Student: The target is the chaperone protein IpgC, with this sequence: MSILDFEWTAVSKAGGAIEQLLPVLDNMFESLKEQGVLDDSTHSALRSGILPKFALSISDAELERRLREGYDFLCVGDVGKAAVSFERLCRLDPLEGRYLYALSTTFQIRGQFEVAAKLYVMSIALGVGGADPHVRLGECLMASNEFSEAKDVLDHAIELAGSDPAQSVAERRARKLRTIVSGKVLAS

The starting nanobody is: QVQLQESGGGLVQAGGSLRLSCTTSGFKYGDFVLSWFRQAPGEEREFVGAIDTAFDDTDYADSVKGRFTISRDNAKNTFYLQMNSLKTEDTAVYYCAANLGFPSNRASSYHYWGQGTQVTVSS

Tutor: Every structure and binding outcome here is a prediction from a modeled interface, not a measurement.

Student: Numbering each chain sequentially, what does F55->D do in the binder's CDR2?

Tutor: It is predicted to be severely damaging. F55 rests against target K176, L177 and I180, whereas the variant cannot be placed reliably on the target. A small, charged aspartate is probably a poor replacement for a ring covering nonpolar surface. The starting design remains the baseline.

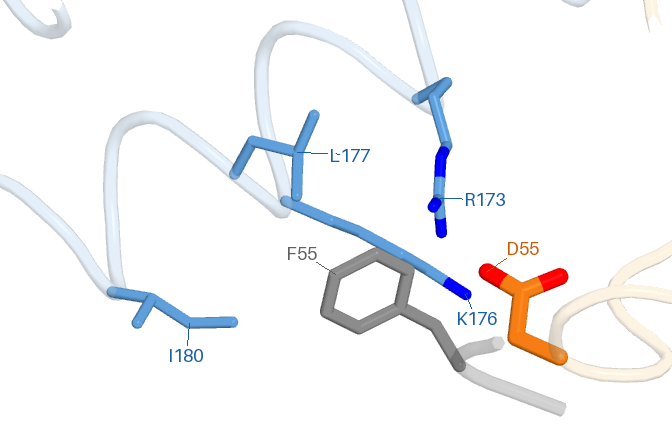
F55->D near target K176, L177 and I180, with the old side chain gray, the new one orange and target residues blue. These views use one predicted model apiece and draw its polar contacts as dashes; only those that persist from model to model count as bonds in the text.

Student: What about F102->E in CDR3?

Tutor: That comes out ahead in the prediction and becomes the baseline. The phenylalanine lies against target T105 and R136; glutamate instead touches and hydrogen-bonds to target Y101. It sits near the like charge of target D132, but that aspartate gains a hydrogen bond from binder S104 and a salt bridge from binder R106, which may compensate.

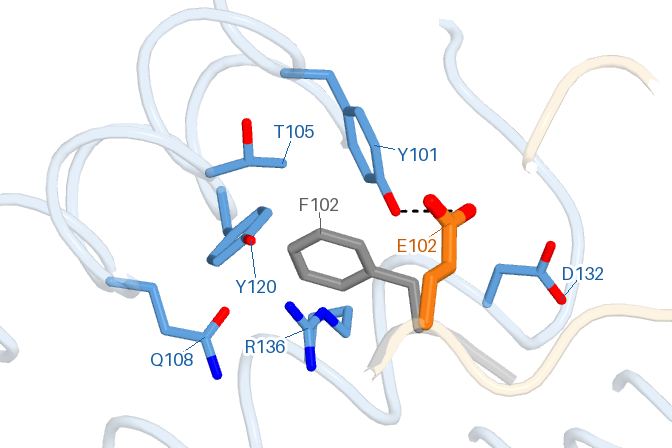
F102->E among target Y101, T105, D132 and R136.

Student: How do V33->L, T58->A and G101->A fare together?

Tutor: They are predicted to impair binding greatly, so the baseline stays. L33 reaches target V169 and A101 meets target Y71, but the backbone hydrogen bonds from positions 58 and 101 to target R172 and R173, respectively, disappear. So does the bond from binder E102 to target Y101. Replacing glycine may distort CDR3, though no substitution is isolated.

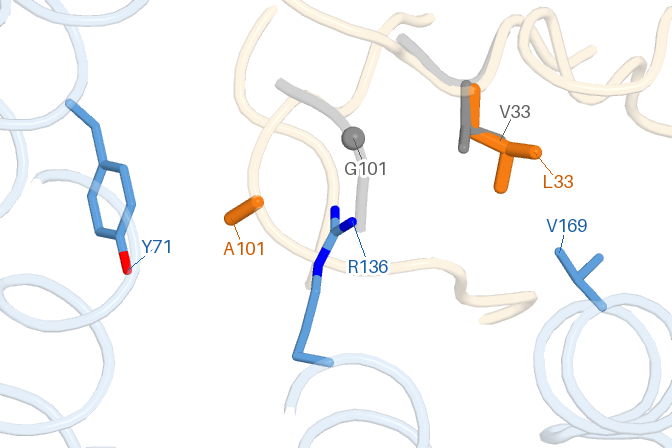
G101->A and V33->L near target Y71, R136 and V169, with the old binder laid onto the new pose.

Student: And G101->A with D52->T and R106->Y?

Tutor: This variant falls far behind in the prediction and is dropped. In the baseline, binder D52 pairs with target R173, binder R106 pairs with target D132, and the G101 backbone bonds to target R136 and R173. No dependable pose emerges for the variant, so blaming the removed salt bridges is only an inference.

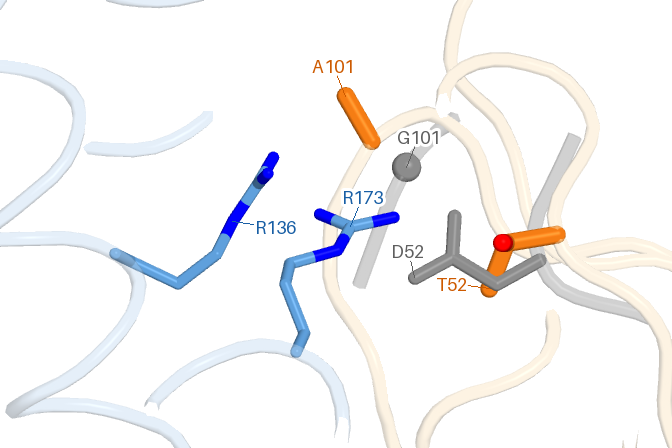
G101->A and D52->T near target R136 and R173, with the variant laid onto the earlier pose.

Student: What happens with E102->G, P103->S and N105->L?

Tutor: The combination is predicted to be advantageous, and all three carry forward. G102 removes a negative charge beside target D132. S103 hydrogen-bonds to that aspartate through both side chain and backbone, using donors that proline lacks, and stays in contact with target V169 and A170. L105 gives up asparagine's hydrogen bonds around target S168, but still lies against A166 and V169 and bonds to the A166 backbone.

Elsewhere, binder K28 and Y29 gain backbone bonds to target C75, and binder D31 pairs with target R136, while binder F47 and F55 lose some packing. The credit cannot be divided among the substitutions.

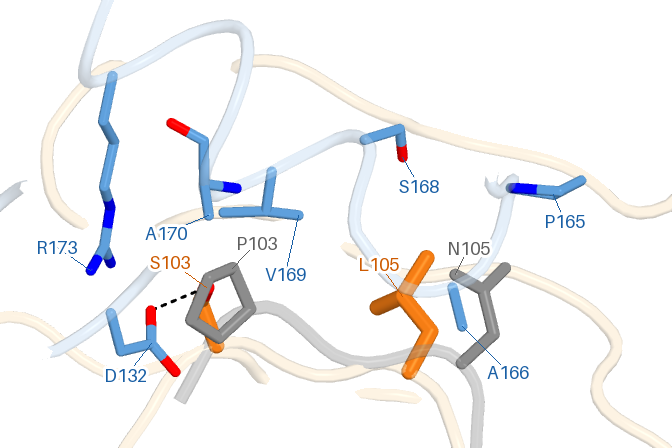
P103->S and N105->L near target D132, A166, V169 and A170, with the old binder laid onto the new pose.

Student: What does S104->L do on its own?

Tutor: It is predicted to be strongly deleterious and is not kept. Serine only grazes target D132 and A166, and leucine only grazes D132 and Q167. Binder D31 loses its salt bridge, while binder T58 and Y112 gain hydrogen bonds. These contacts do not explain so large a drop.

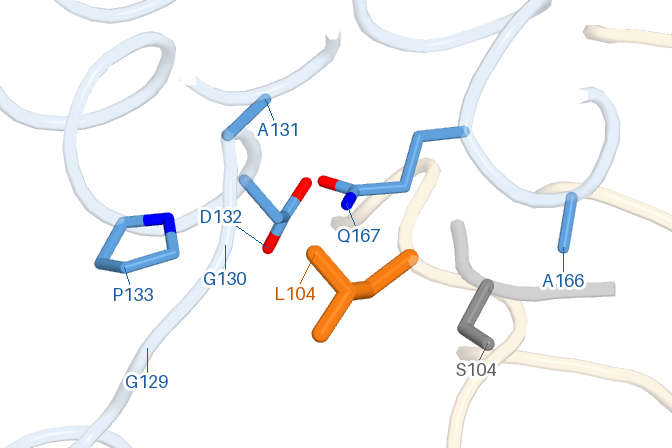
S104->L beside target D132, A166 and Q167.

Student: How about G26->Y, G101->L and S104->I?

Tutor: The prediction puts them far behind the baseline, which stands. Position 26 remains peripheral. L101 trades glycine's backbone bond to target Y101 for contact with target R136, and I104 meets target R98 and Y101. The binder shifts, losing the bond from its Y29 to target C75. Extra bulk in CDR3 may force that move.

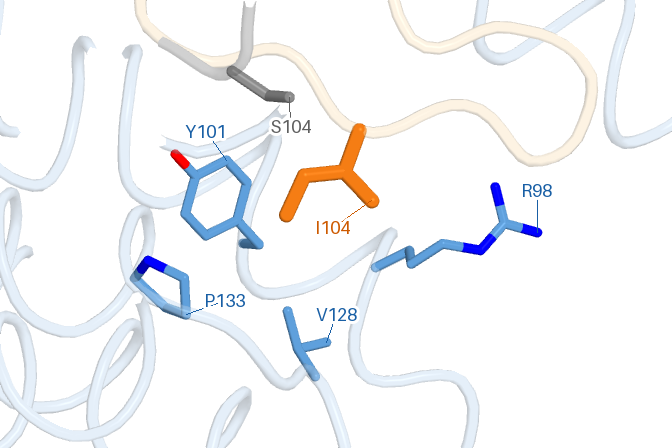
S104->I near target R98 and Y101, with the old binder laid onto the new pose.

Student: What comes of K28->V, V33->I and H111->F?

Tutor: They are predicted to be neutral, leaving the baseline unchanged. V28 preserves lysine's contact with target V76 and its backbone bond to C75, which needs no particular side chain. I33 loosens the contact with target V169, while F111 extends histidine's contact with target R68 to L67 and Y71. Gains and losses may cancel.

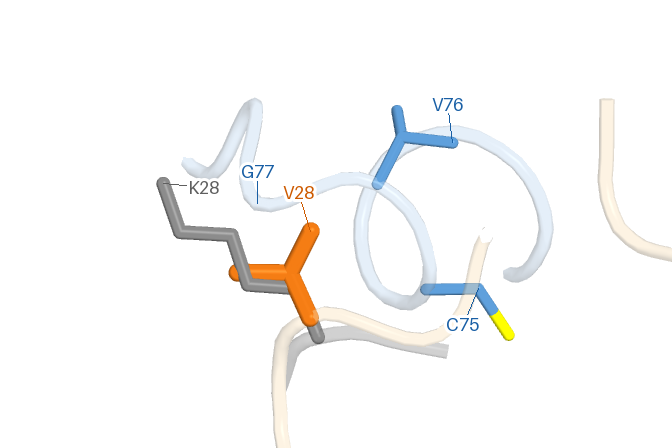
K28->V beside target C75, V76 and G77.

Student: And R106->K, H111->R and Y112->M?

Tutor: These come out level in the prediction and are not adopted. K106 still touches target A166 but lacks arginine's salt bridge to D164. R111 adds contact with target Y71, though near the like charge of R98. M112 exchanges hydrogen bonds to target D72 for contact with C75. Binder D31 also loses its salt bridge, suggesting that this pairing is dispensable.

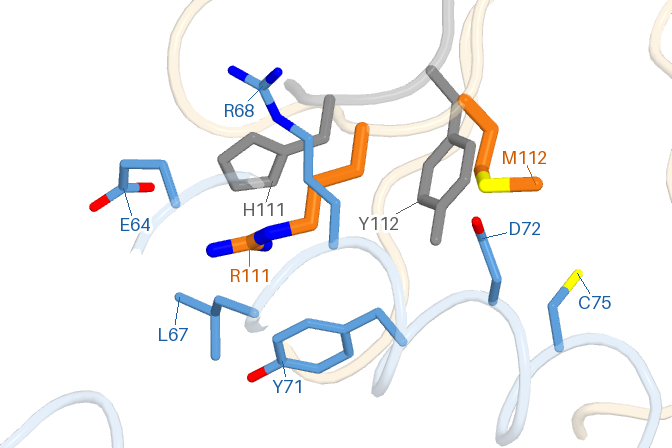
H111->R and Y112->M near target R68, Y71, D72 and C75.

Student: What about F55->G, S103->P and R106->S?

Tutor: Predicted binding is badly impaired, so the baseline holds. The substitutions remove the ring lying on target R173 and K176, the serine bonding to target D132, and the arginine paired with target D164. Any of these could matter, but the variant's placement is too uncertain to show new contacts.

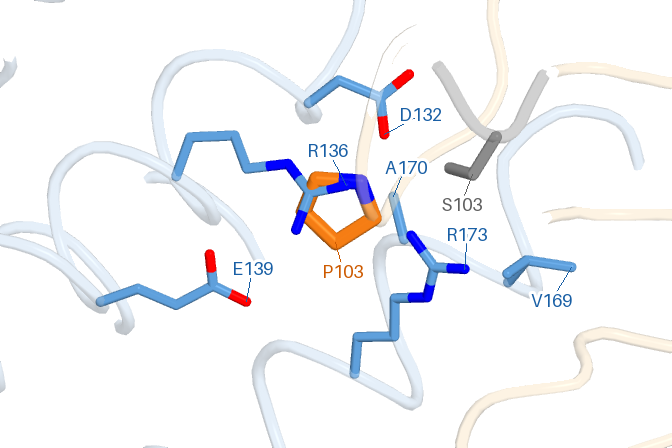
S103->P near target D132, V169 and A170, with the variant laid onto the earlier pose.

Student: How does the variant with S103->R, R106->F and Y112->R do?

Tutor: It is predicted to be highly damaging and is set aside. R103 loses serine's bonds to target D132 and brings positive charge near target R136 and R173, so repulsion is a plausible contributor. F106 keeps contact with target A166 but cannot pair with D164, while R112 replaces tyrosine's hydrogen bonds to target D72 with a salt bridge.

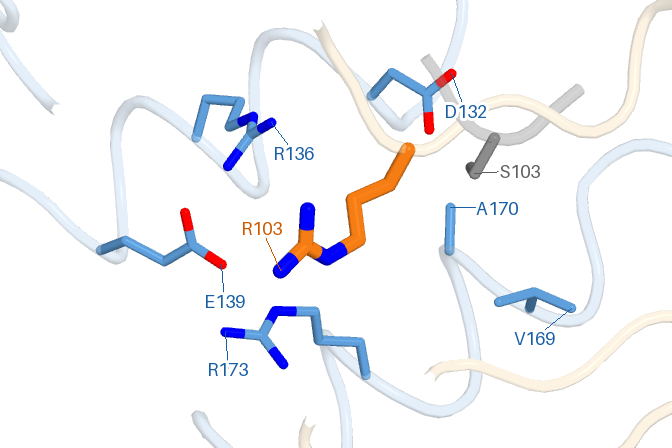
S103->R among target D132, R136 and R173.

Student: What does F27->N do in CDR1?

Tutor: It is predicted to be tolerated, without displacing the baseline. Either side chain merely brushes target C75, which may be why the swap matters little, even though binder Y29 loses its backbone bond there.

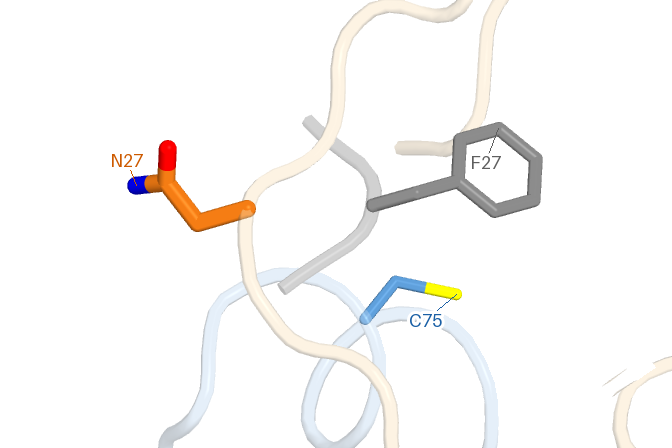
F27->N beside target C75.

Student: And Y29->M, T58->E and Y112->L?

Tutor: Predicted binding is about unchanged, and the baseline stays. M29 loses tyrosine's contact with target I109 but keeps L74 and the backbone bond to C75. Position 58 hardly reaches target R172 either way. L112 lets go of target D72, and binder D31 loses its salt bridge, perhaps offset by binder L100 and H111 settling against target Y71.

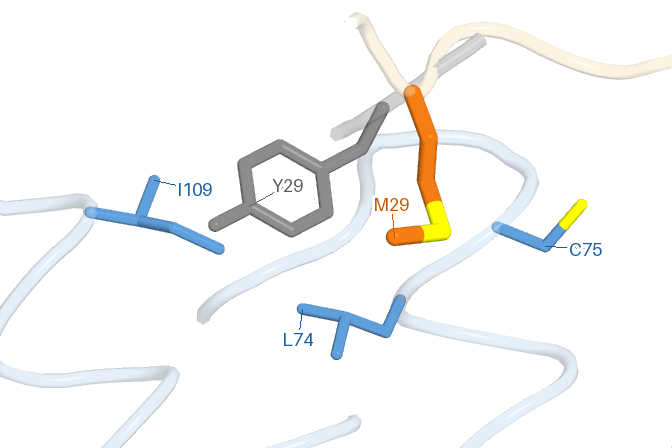
Y29->M near target L74, C75 and I109.

Student: What happens with L105->W?

Tutor: It comes out behind in the prediction, so leucine stays. Tryptophan retains the backbone bond to target A166 and adds contacts with P165 and S168, but leaves V169. Binder D57 also loses its salt bridge to target R172. The large ring may fit this spot less well despite its new contacts.

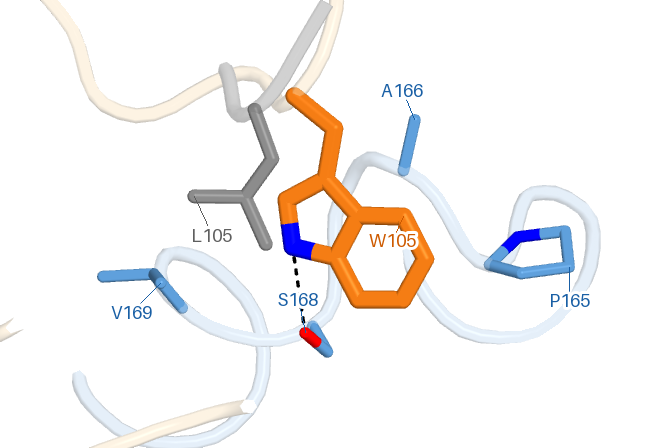
L105->W near target P165, A166, S168 and V169.

Student: How do Y29->R, D57->Y and S103->W fare?

Tutor: They are predicted to be severely deleterious and are not carried forward. In the baseline, Y29 lies on target L74 and I109, D57 pairs with target R172 and K176, and S103 bonds to target D132. Lost charge pairing and crowding at 103 are plausible causes, but the variant has no trustworthy pose to check them against.

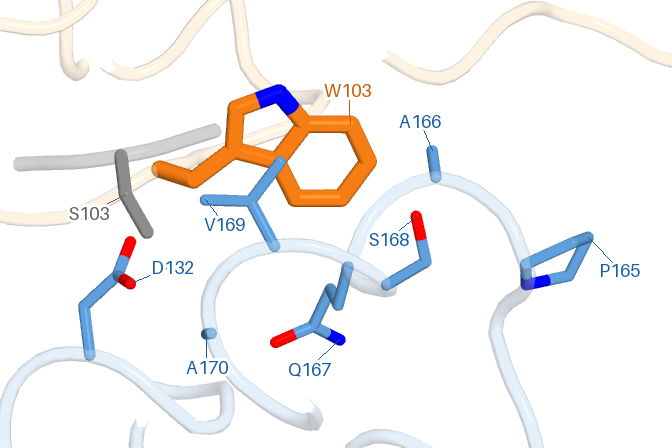
S103->W near target D132, A166, V169 and A170.

Student: Which design is best overall?

Tutor: The one carrying F102->G, P103->S and N105->L relative to the start. It is predicted to bind far better than the starting nanobody, with a confidently modeled interface. Its sequence is: QVQLQESGGGLVQAGGSLRLSCTTSGFKYGDFVLSWFRQAPGEEREFVGAIDTAFDDTDYADSVKGRFTISRDNAKNTFYLQMNSLKTEDTAVYYCAANLGGSSLRASSYHYWGQGTQVTVSS

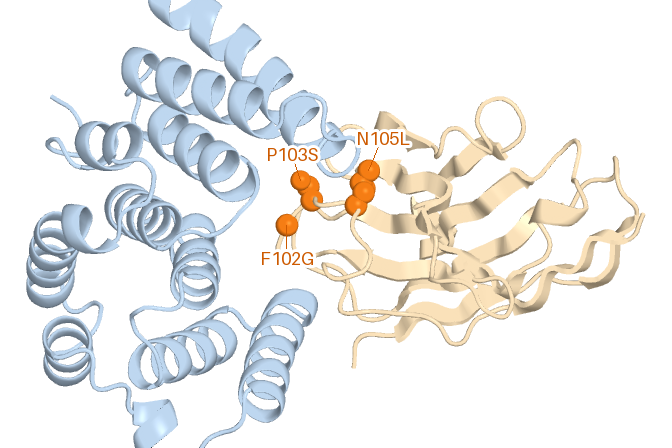
The whole final complex, with the target pale blue, the binder pale orange and side chains that differ from the start as orange spheres.

Student: So what does this target want from a binder?

Tutor: In CDR3, the predictions favor glycine at 102, a small hydrogen-bonding serine at 103 facing target D132, and leucine at 105 against target A166 and V169, a set supported as a group. In CDR2, they favor phenylalanine at 55 against target R173 and K176. The modeled interface also pairs aspartates at binder 52, 57 and 59 with the target's basic patch of R172, R173 and K176, though none is tested alone. CDR1 holds target C75 through the backbone at 28 and 29.

Binder positions 27, 28, 111 and 112 appear more forgiving. The predictions disfavor aspartate at 55, leucine at 104 and tryptophan at 105. Less certainly, because those substitutions come in combinations, they also argue against replacing glycine at 101 or putting a large or positive side chain at 103.